# Side-chain replacements in a minibinder against a Methanosarcinaceae N-acetyltransferase

The starting design was a 77-residue minibinder that rested its first and fourth helices against a largely helical, nonpolar surface of an N-acetyltransferase from Methanosarcinaceae. All structures were predicted by computation, and every outcome reflects an assessment of the modelled interface, not a measurement.

Target sequence: MSIEAIERGFVWKLHVIKRQSMTAFKLILGSLAIHRWVRVADNHITHMSDEALKDVLRLYNENFPEINEKRFTMYARSFKKTTYVYKDNDEVKGYCLYYVTSPLSSLGLKKTATLYSFTVDSRCRGQGIGTNLLQNSIHEMRLNRIDRIKLYVDSDNIAAINLYQKVGFEVKEEVMDICGLGKKCYEMEIKFDKKSQAGSDLSGNPFMVT

Starting design: MFEELLDLFFLFFGYPEEEAEEIKKVFLRYYERAKEEGDFDPMVRYFNEYRKKDPNLAEAVALYLVIVEGVDRRKFN

A model of the two together, with the target as the first chain:
């Protein structure tokens, strides 16, 4: 094995590590960019809490064929303010978990929420819980100046696609492998109108003294 | 909220819990003192030395201080 081959292997490992670090920093910046968050009150829907996490994880484990509890827990704890839990009689009936990223070049001014995980307890479907979760969270994120919300959905999941379109998502593009190896899925998004977010936004610029 | 940043960082970067707690204890002490005194300069000086040991943690802390606490970004040069 030549010295040049060893050096190329080392450079490749550094590239992978650097990419993972940049992804982590986009998430860290996103989490900081939402530090001044205003909750929209609701009778059933609250933000994630440590108390709710066990029951939310139960729903996650029950409803998805491929699970990653470590990553789910990391997102659920790191993005409590953009994780919404539907409760009825102290029983968790559904959730939607968004993580937030911001490109380093925007320094927290541009915020993208990604719907990472969304489900309703199978025993409670057909009662509007999913629609309520999505509408409440979208409304709150618009008021808190999220610039866009995106998600990935298996192109075969027609029911979910219809629900997402009903609440304002539009198909942006087709992508491969994000919903599973070899699977075609749609990236869907809501982009908020800048006119609806116009006005004084003194909290949105991390590098300006206000 | 500073403690939440440190917890987020340690979770993303996979620090051993014992190491994370020791580092957190030190950074929280500097942070609390800076808040009480209204002066982040001692914390920034500690940060500049710590950056040599762990540049990723130092960058995350600097982002917090700039974005949340309004510390002048130029102090981290």
């Amino acid at each position: 094995m030549s010295i040049e081959a060893i050096e190329r292997g080392f450079v490749w490992k550094l590239h992978v590590i650097k990419r993972q670090s940049m992804t982590a920093f986009k998430l860290i910046l996103g989490s900081l960019a939402i530090h001044r968050w205003v909750r929209v009150a609701d009778n059933h829907i609250t933000h994630m809490s440590d108390e709710a996490l066990k029951d939310v994880l139960r729903l996650y484990n029950e409803n998805f064929p491929e699970i990653n509890e470590k990553r789910f827990t990391m997102y659920a704890r790191s993005f409590k303010k953009t994780t919404y839990v539907y409760k009825d009689n102290d029983e968790v009936k559904g959730y939607c978990l968004y993580y937030v990223t911001s490109p380093l070049s925007s320094l927290g001014l541009k915020k993208t929420a990604t719907l990472y995980s969304f489900t309703v307890d199978s025993r409670c479907r057909g009662q509007g819980i999913g629609t309520n979760l999505l509408q409440n969270s979208i409304h709150e994120m618009r008021l808190n100046r999220i610039d866009r919300i995106k998600l990935y959905v298996d192109s075969d999941n027609i029911a979910a696609i219809n629900l997402y379109q009903k609440v304002g998502f539009e198909v942006k593009e087709e992508v491969m492998d994000i919903c599973g190896l070899g699977k075609k899925c749609y990236e869907m998004e809501i982009k908020f109108d800048k006119k609806s977010q116009a006005g004084s936004d003194l909290s949105g610029n991390p590098f300006m003294v206000t | 909220m500073f403690e939440e940043l440190l917890d987020l960082f340690f979770l993303f970067f996979g620090y051993p819990e014992e190491e994370a707690e020791e580092i957190k204890k030190v950074f929280l002490r500097y942070y609390e003192r800076a808040k009480e005194e209204g002066d982040f300069d001692p914390m920034v000086r500690y940060f500049n030395e710590y950056r040599k040991k762990d540049p990723n943690l130092a960058e995350a802390v600097a982002l917090y201080l700039v974005i949340v606490e309004g510390v002048d970004r130029r102090k981290f040069n």

In binder helix 1, Leu8 and Phe9 lay against target Ile28, Leu11 and Phe12 reached target Met74, and Phe13 covered target Ala24 and Phe25. In helix 4, Asn56, Glu59 and Leu63 gathered around target Phe25, while Tyr64 and Ile67 met target Leu32 and Val68 met target His35. Each design below introduced replacements into the parent sequence, meaning the best binder sequence at that point.

## Helix 4 and the surface from target Phe25 to His35

The first design combined N56F, at a helix 4 position touching target Phe25, with R73I, at a loop position that grazed target Phe207. It was a poorer predicted binder than the parent sequence. The complex could not be modelled with confidence, so neither replacement could be tied to a particular structural defect.

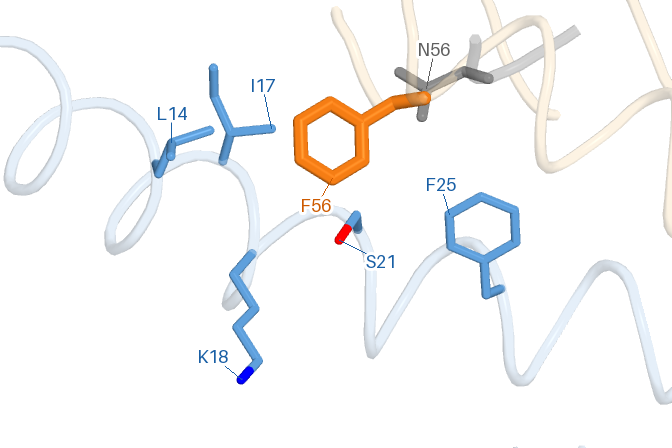
N56F near target Ile17, Ser21 and Phe25, with the old side chain in gray, the new one in orange and target residues in blue. Here and below, any dashes link polar atoms that lie close in one sampled model; the text goes by what most predictions agree on, which may be fewer bonds.

I67H replaced a helix 4 isoleucine that rested on target Leu32. Predicted binding was weaker. No reliable placement emerged, but a polar imidazole is plausibly a less suitable partner for leucine than a branched hydrocarbon is.

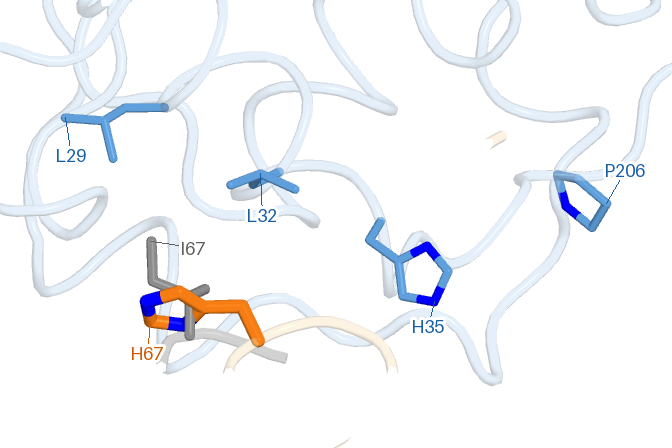
I67H with target Leu29, Leu32 and His35.

The neighbouring binder residue, Val68, leaned against target His35 and was changed by V68S. The modelled interaction became weaker. The binder's position was uncertain, so the loss of nonpolar surface against the histidine ring remains only a likely explanation.

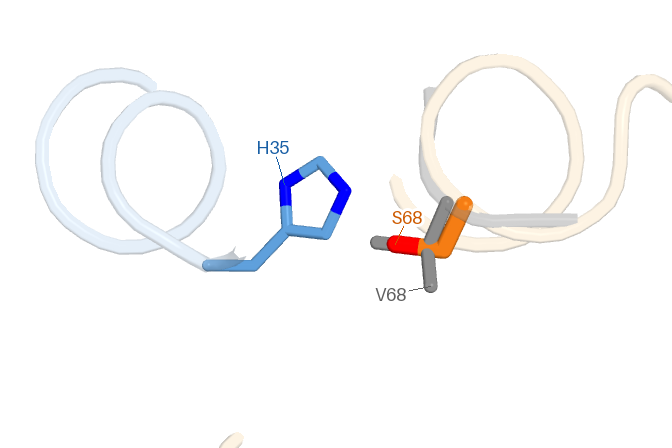
V68S beside target His35, with the variant superimposed on the parent's pose.

F13M and I67G altered both binding helices, where Phe13 had covered target Ala24 and Phe25 and Ile67 had met target Leu32. This design was predicted to bind more weakly, and it had no dependable binding geometry. Exchanging a rigid ring for a flexible chain could have contributed, as could removing the side chain at position 67.

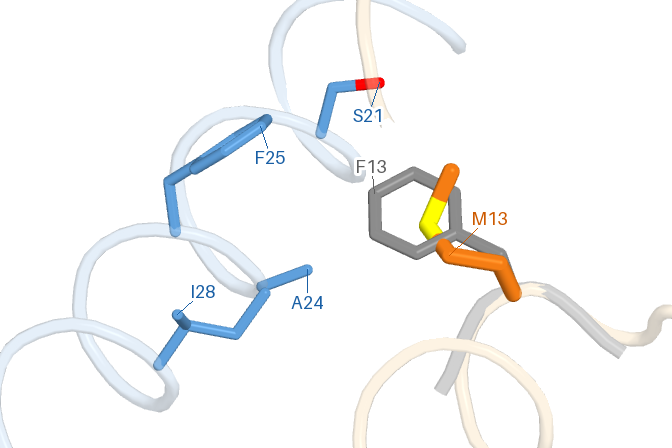
F13M superimposed on the parent's pose, near target Ser21, Ala24, Phe25 and Ile28.

The next design paired F9S with L63V, shortening binder side chains that touched target Ile28 and Phe25, respectively. The result was a poorer predicted binder whose placement was unresolved. Both replacements reduced hydrophobic surface, but their effects could not be separated.

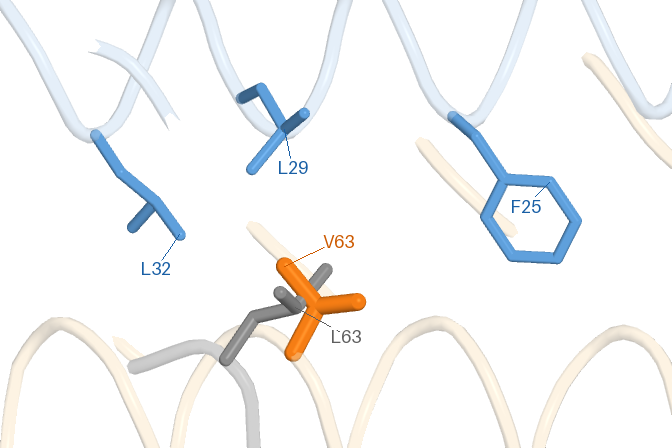
L63V with target Phe25, Leu29 and Leu32.

## Helix 1 and its partners, from target Leu32 to Met74

L5T replaced a helix 1 contact with target Leu32, while R73P replaced the loop arginine that skimmed target Phe207. Predicted binding was essentially unchanged, and the starting design remained the parent sequence. Thr5 only brushed target Ile28 and Leu32, and Pro73 made no persistent contact, suggesting that neither original side chain was essential.

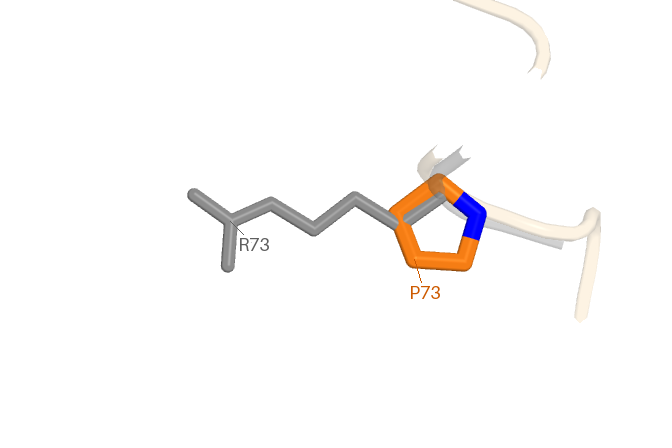
R73P with the earlier binder superimposed on the new pose and no target residue near enough to draw.

L11F put an aromatic ring in place of the helix 1 leucine that touched target Met74. The design was predicted to bind far more tightly and became the parent sequence. Phe11 kept the methionine contact and also reached target Lys70 and Arg71. The broader ring probably suited this site because methionine packs well against aromatic groups, and lysine and arginine offer long hydrocarbon segments beneath their charged tips.

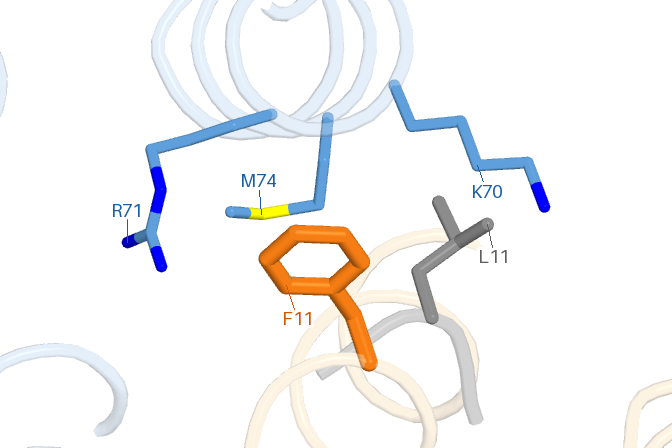
L11F with target Lys70, Arg71 and Met74.

In this new parent, binder Phe12 touched target Ala24, Leu27 and Tyr75, and binder Leu63 touched target Phe25 and Leu29. With F12Q and L63S together, the modelled interaction grew stronger, and both were carried forward. Gln12 retained contact with target Leu27, whereas Ser63 scarcely reached target Leu29 and Leu32. These diminished contacts did not explain the gain, and neither replacement could be credited alone.

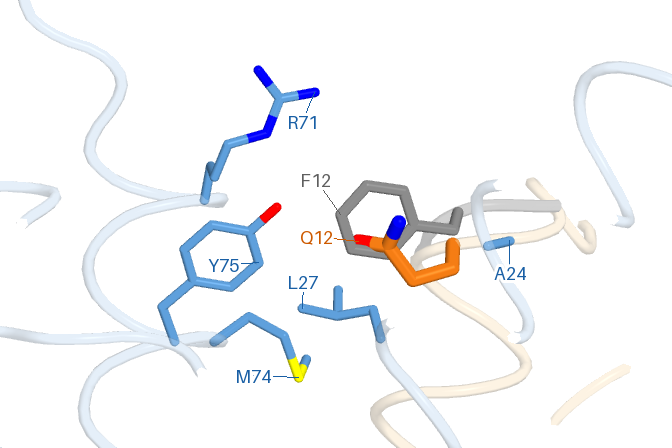
F12Q among target Ala24, Leu27, Met74 and Tyr75.

## The two helices around target Phe25 and Leu32

F47V changed a helix 3 residue with no lasting target contact, and E59L changed a helix 4 glutamate lying against target Phe25. Together they gave a better predicted binder, which became the parent sequence. Val47 stayed clear of the target, while Leu59 met target Phe10, Lys13, Ile17 and Phe25. The binder also shifted, bringing its Arg51 onto target Trp12 and drawing its Ala60 away from target Phe25. Putting leucine in place of a carboxylate in a mostly nonpolar patch was a plausible source of the gain, although F47V may have contributed.

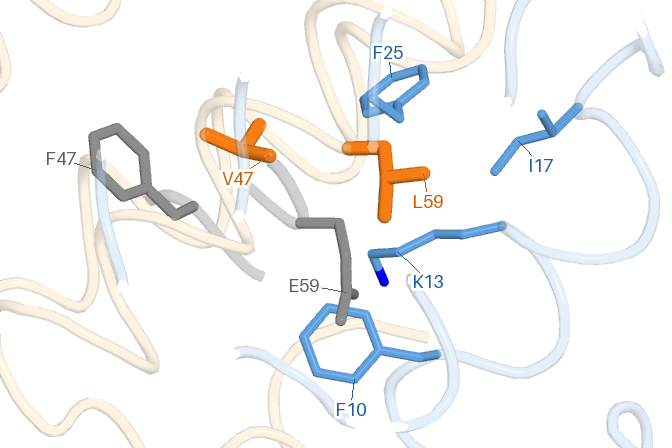
E59L and F47V, shown with target Phe10, Lys13, Ile17 and Phe25.

I67L and V68K were then introduced in helix 4. Ile67 had touched target Leu32 and Leu107 and formed a backbone hydrogen bond to target His35, against which Val68 also rested. Predicted binding was much weaker. Leu67 kept only target Leu32, although Lys68 lay against target Leu32 and His35 and hydrogen-bonded to the leucine's backbone. Binder Met1 and Arg51 also lost their respective contacts with target Leu32 and Trp12. Altered shape at position 67 or added charge at 68 may have outweighed the new hydrogen bond.

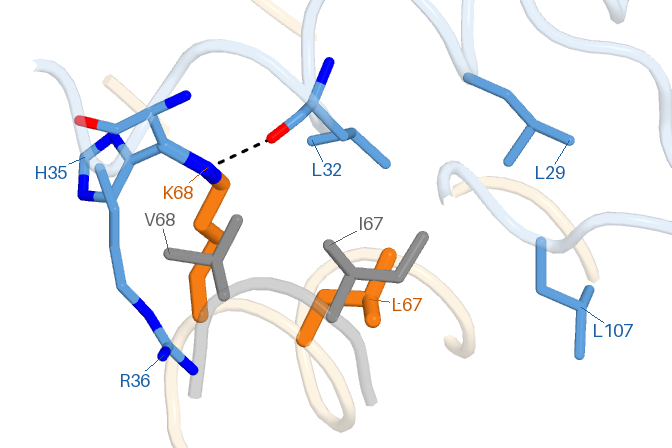
I67L and V68K with target Leu32, His35, Arg36 and Leu107.

F13I removed the helix 1 ring that spanned target Ser21, Ala24 and Phe25. This single replacement produced a far poorer predicted binder. Ile13 still met target Ser21 and Ala24 but no longer reached Phe25, and the binder shifted, losing its Arg51 contact with target Trp12. New contacts from binder Leu8 to target Leu27 and from Gln12 to target Ala24 did not compensate, suggesting that the pairing of aromatic rings helped to seat the helix.

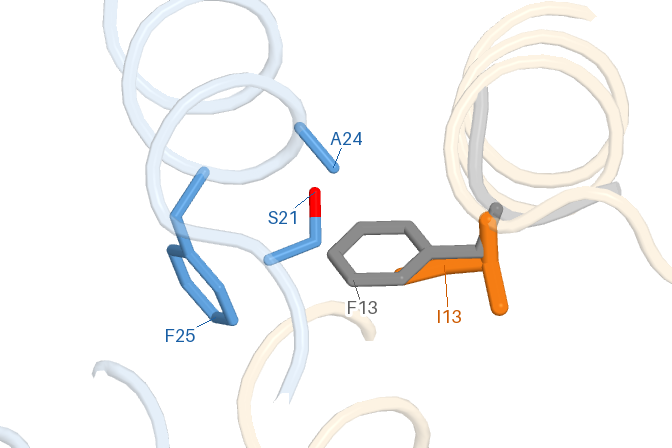
F13I beside target Ser21, Ala24 and Phe25.

## The margins near target Phe10 and Met74

A62Q lengthened a helix 4 residue that only just reached target Phe10. The modelled interaction was about as strong as before, and the parent sequence was retained. Gln62 found no stable partner, as might be expected at the edge of an interface. Elsewhere, binder Gln12 gained target Ala24 while binder Arg51 lost target Trp12.

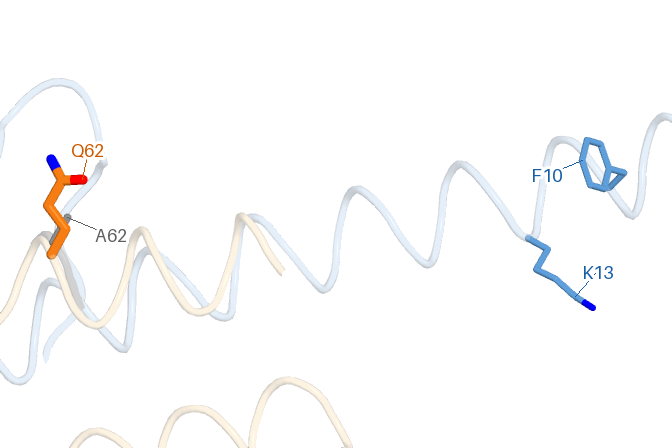
A62Q near target Phe10 and Lys13.

Another replacement of that alanine, A62K, was combined with D7N, at a helix 1 aspartate adjoining target Met74. The design was neither a better nor a poorer predicted binder and was not kept. Asn7 preserved the methionine contact, which apparently did not require a negative charge. Lys62 made no consistent contact, and binder Arg51 again left target Trp12.

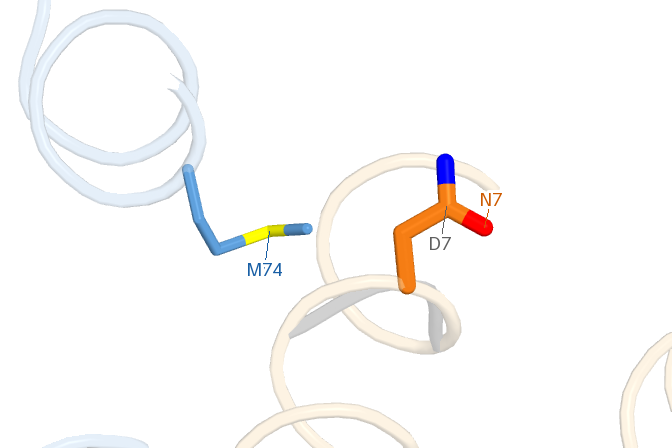
D7N beside target Met74.

S63L restored the original leucine where serine lightly touched target Phe10, Leu29 and Leu32. It came with N77Q, at the terminal residue whose backbone hydrogen-bonded to target Trp12. Predicted binding was stronger, and both replacements entered the parent sequence. Leu63 again rested on target Phe25, while Gln77 had no sustained contact. Renewed hydrophobic packing was a reasonable explanation, which would imply that the earlier gain with F12Q came despite L63S, but no design changed position 63 alone.

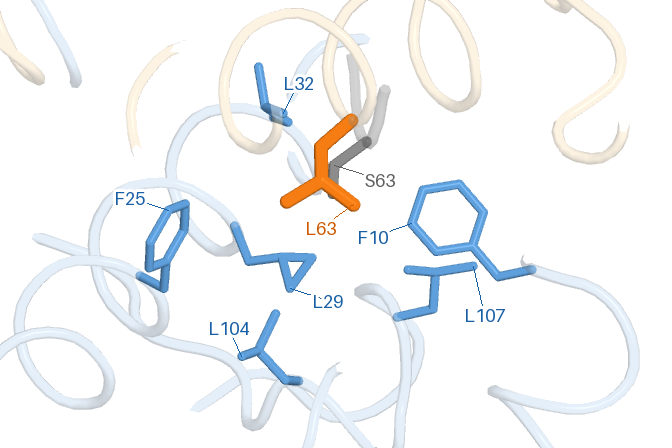
S63L among target Phe10, Phe25, Leu29 and Leu32.

## The face of helix 1 around target Ile28

L8W enlarged a binder side chain lying among target Ile28, Met74 and Ser78. Predicted binding changed little, so leucine stayed. Trp8 kept those partners, added target Leu27, Tyr75 and Phe79, and hydrogen-bonded to the backbone of target Leu27, while binder Ile67 regained its backbone hydrogen bond to target His35. However, binder Asp7 lost target Met74 and binder Gln12 lost target Leu27, so the indole may have gained its contacts at its neighbours' expense.

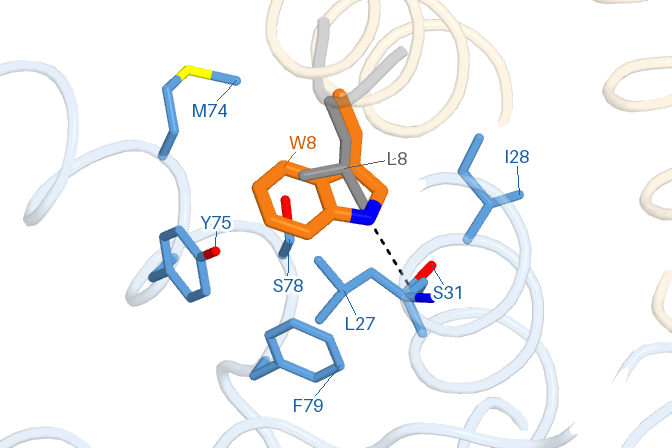
L8W with target Leu27, Ile28, Met74, Tyr75, Ser78 and Phe79.

F13S removed the ring covering target Ser21, Ala24 and Phe25, and the accompanying A58V changed a helix 4 residue without a regular target partner. The design was predicted to bind more weakly. Ser13 merely grazed target Ala24, Val58 remained out of contact, and binder Leu5 took over from Phe9 against target Ile28. Loss of the ring was the likelier cause, given the result of F13I alone.

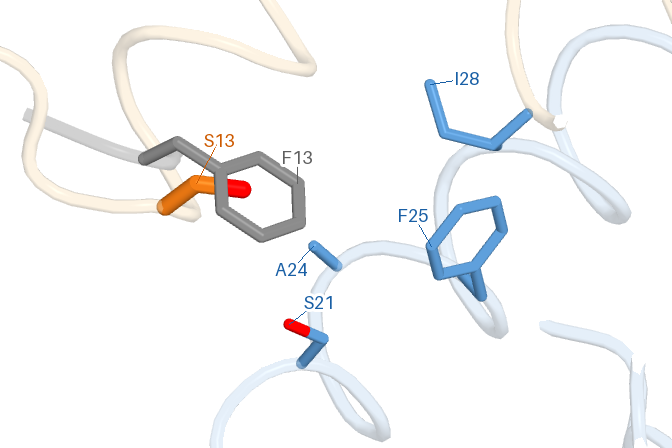
F13S with target Ser21, Ala24, Phe25 and Ile28.

## The binder's C-terminal region and target Phe10

F76L replaced a loop phenylalanine in glancing contact with target Phe10. The modelled interaction held roughly steady, and the parent sequence stood. Leu76 made a similarly faint contact with target Val11, suggesting that neither side chain contributed much.

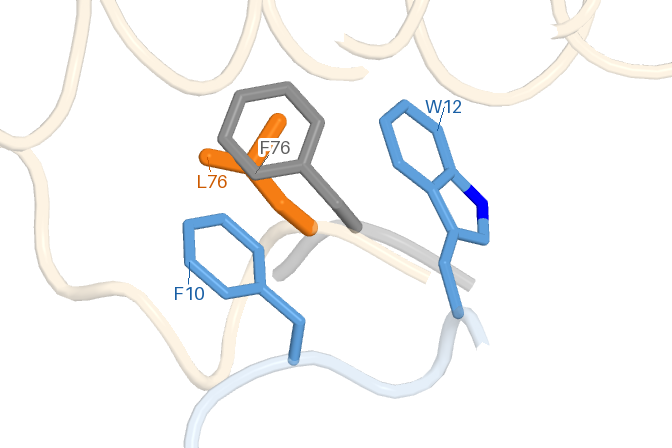
F76L near target Phe10 and Trp12.

A62I was paired with R74I, changing the alanine that brushed target Phe10 and a loop arginine with no settled contact. This design was predicted to bind about as tightly as its parent and was not adopted. Ile62 sat more fully against target Phe10, whereas Ile74 remained unengaged. The added packing was perhaps too peripheral to matter.

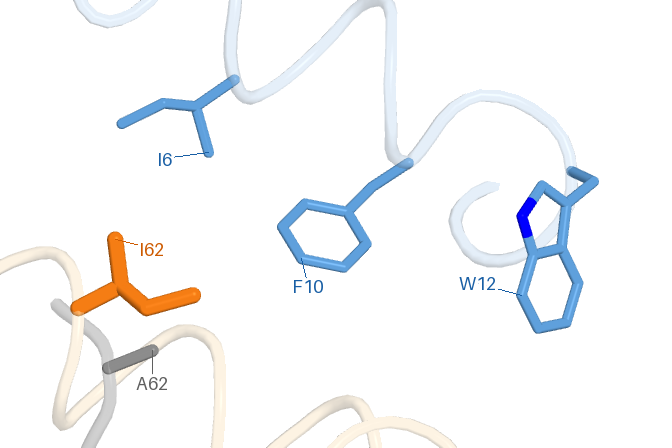
A62I with target Ile6, Phe10 and Trp12.

## The interface as a whole

The best design overall was the one produced by S63L and N77Q, a far better predicted binder than the start, with a confidently modelled interface. It carried L11F, F12Q, F47V, E59L and N77Q, position 63 having returned to leucine.

Final design: MFEELLDLFFFQFGYPEEEAEEIKKVFLRYYERAKEEGDFDPMVRYVNEYRKKDPNLALAVALYLVIVEGVDRRKFQ

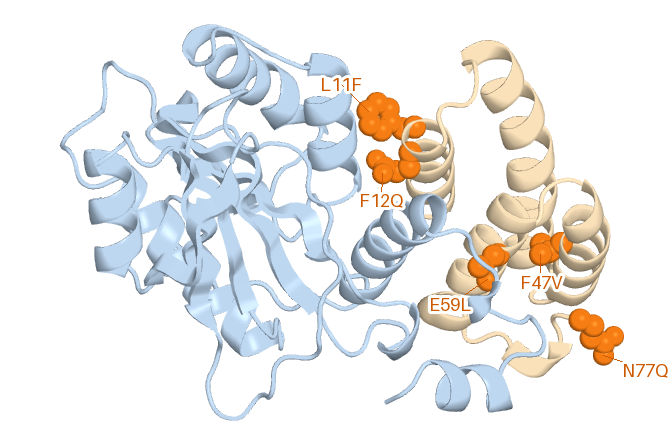
The final complex, with the target in pale blue, the binder in pale orange and side chains that differ from the start as orange spheres.

The predictions favored a mainly hydrophobic face spread across two binder helices, with a salt bridge from binder Glu4 to target Lys80 in the final model. On helix 1, they favored phenylalanine at position 11, against target Lys70, Arg71 and Met74, and at position 13, against target Ser21, Ala24 and Phe25. Both preferences were supported by single replacements with large effects. Leucine sufficed at position 8, and position 12 accommodated glutamine.

On helix 4, the predictions favored leucines at positions 59 and 63 around target Phe25, although that evidence came from paired replacements. They also favored the branched, nonpolar Ile67 and Val68 against target Leu32 and His35. The changes to avoid were loss of the ring at position 13 and polar or charged side chains at positions 67 and 68. Extra bulk at positions 8 and 62 brought no predicted benefit, even where it added contacts.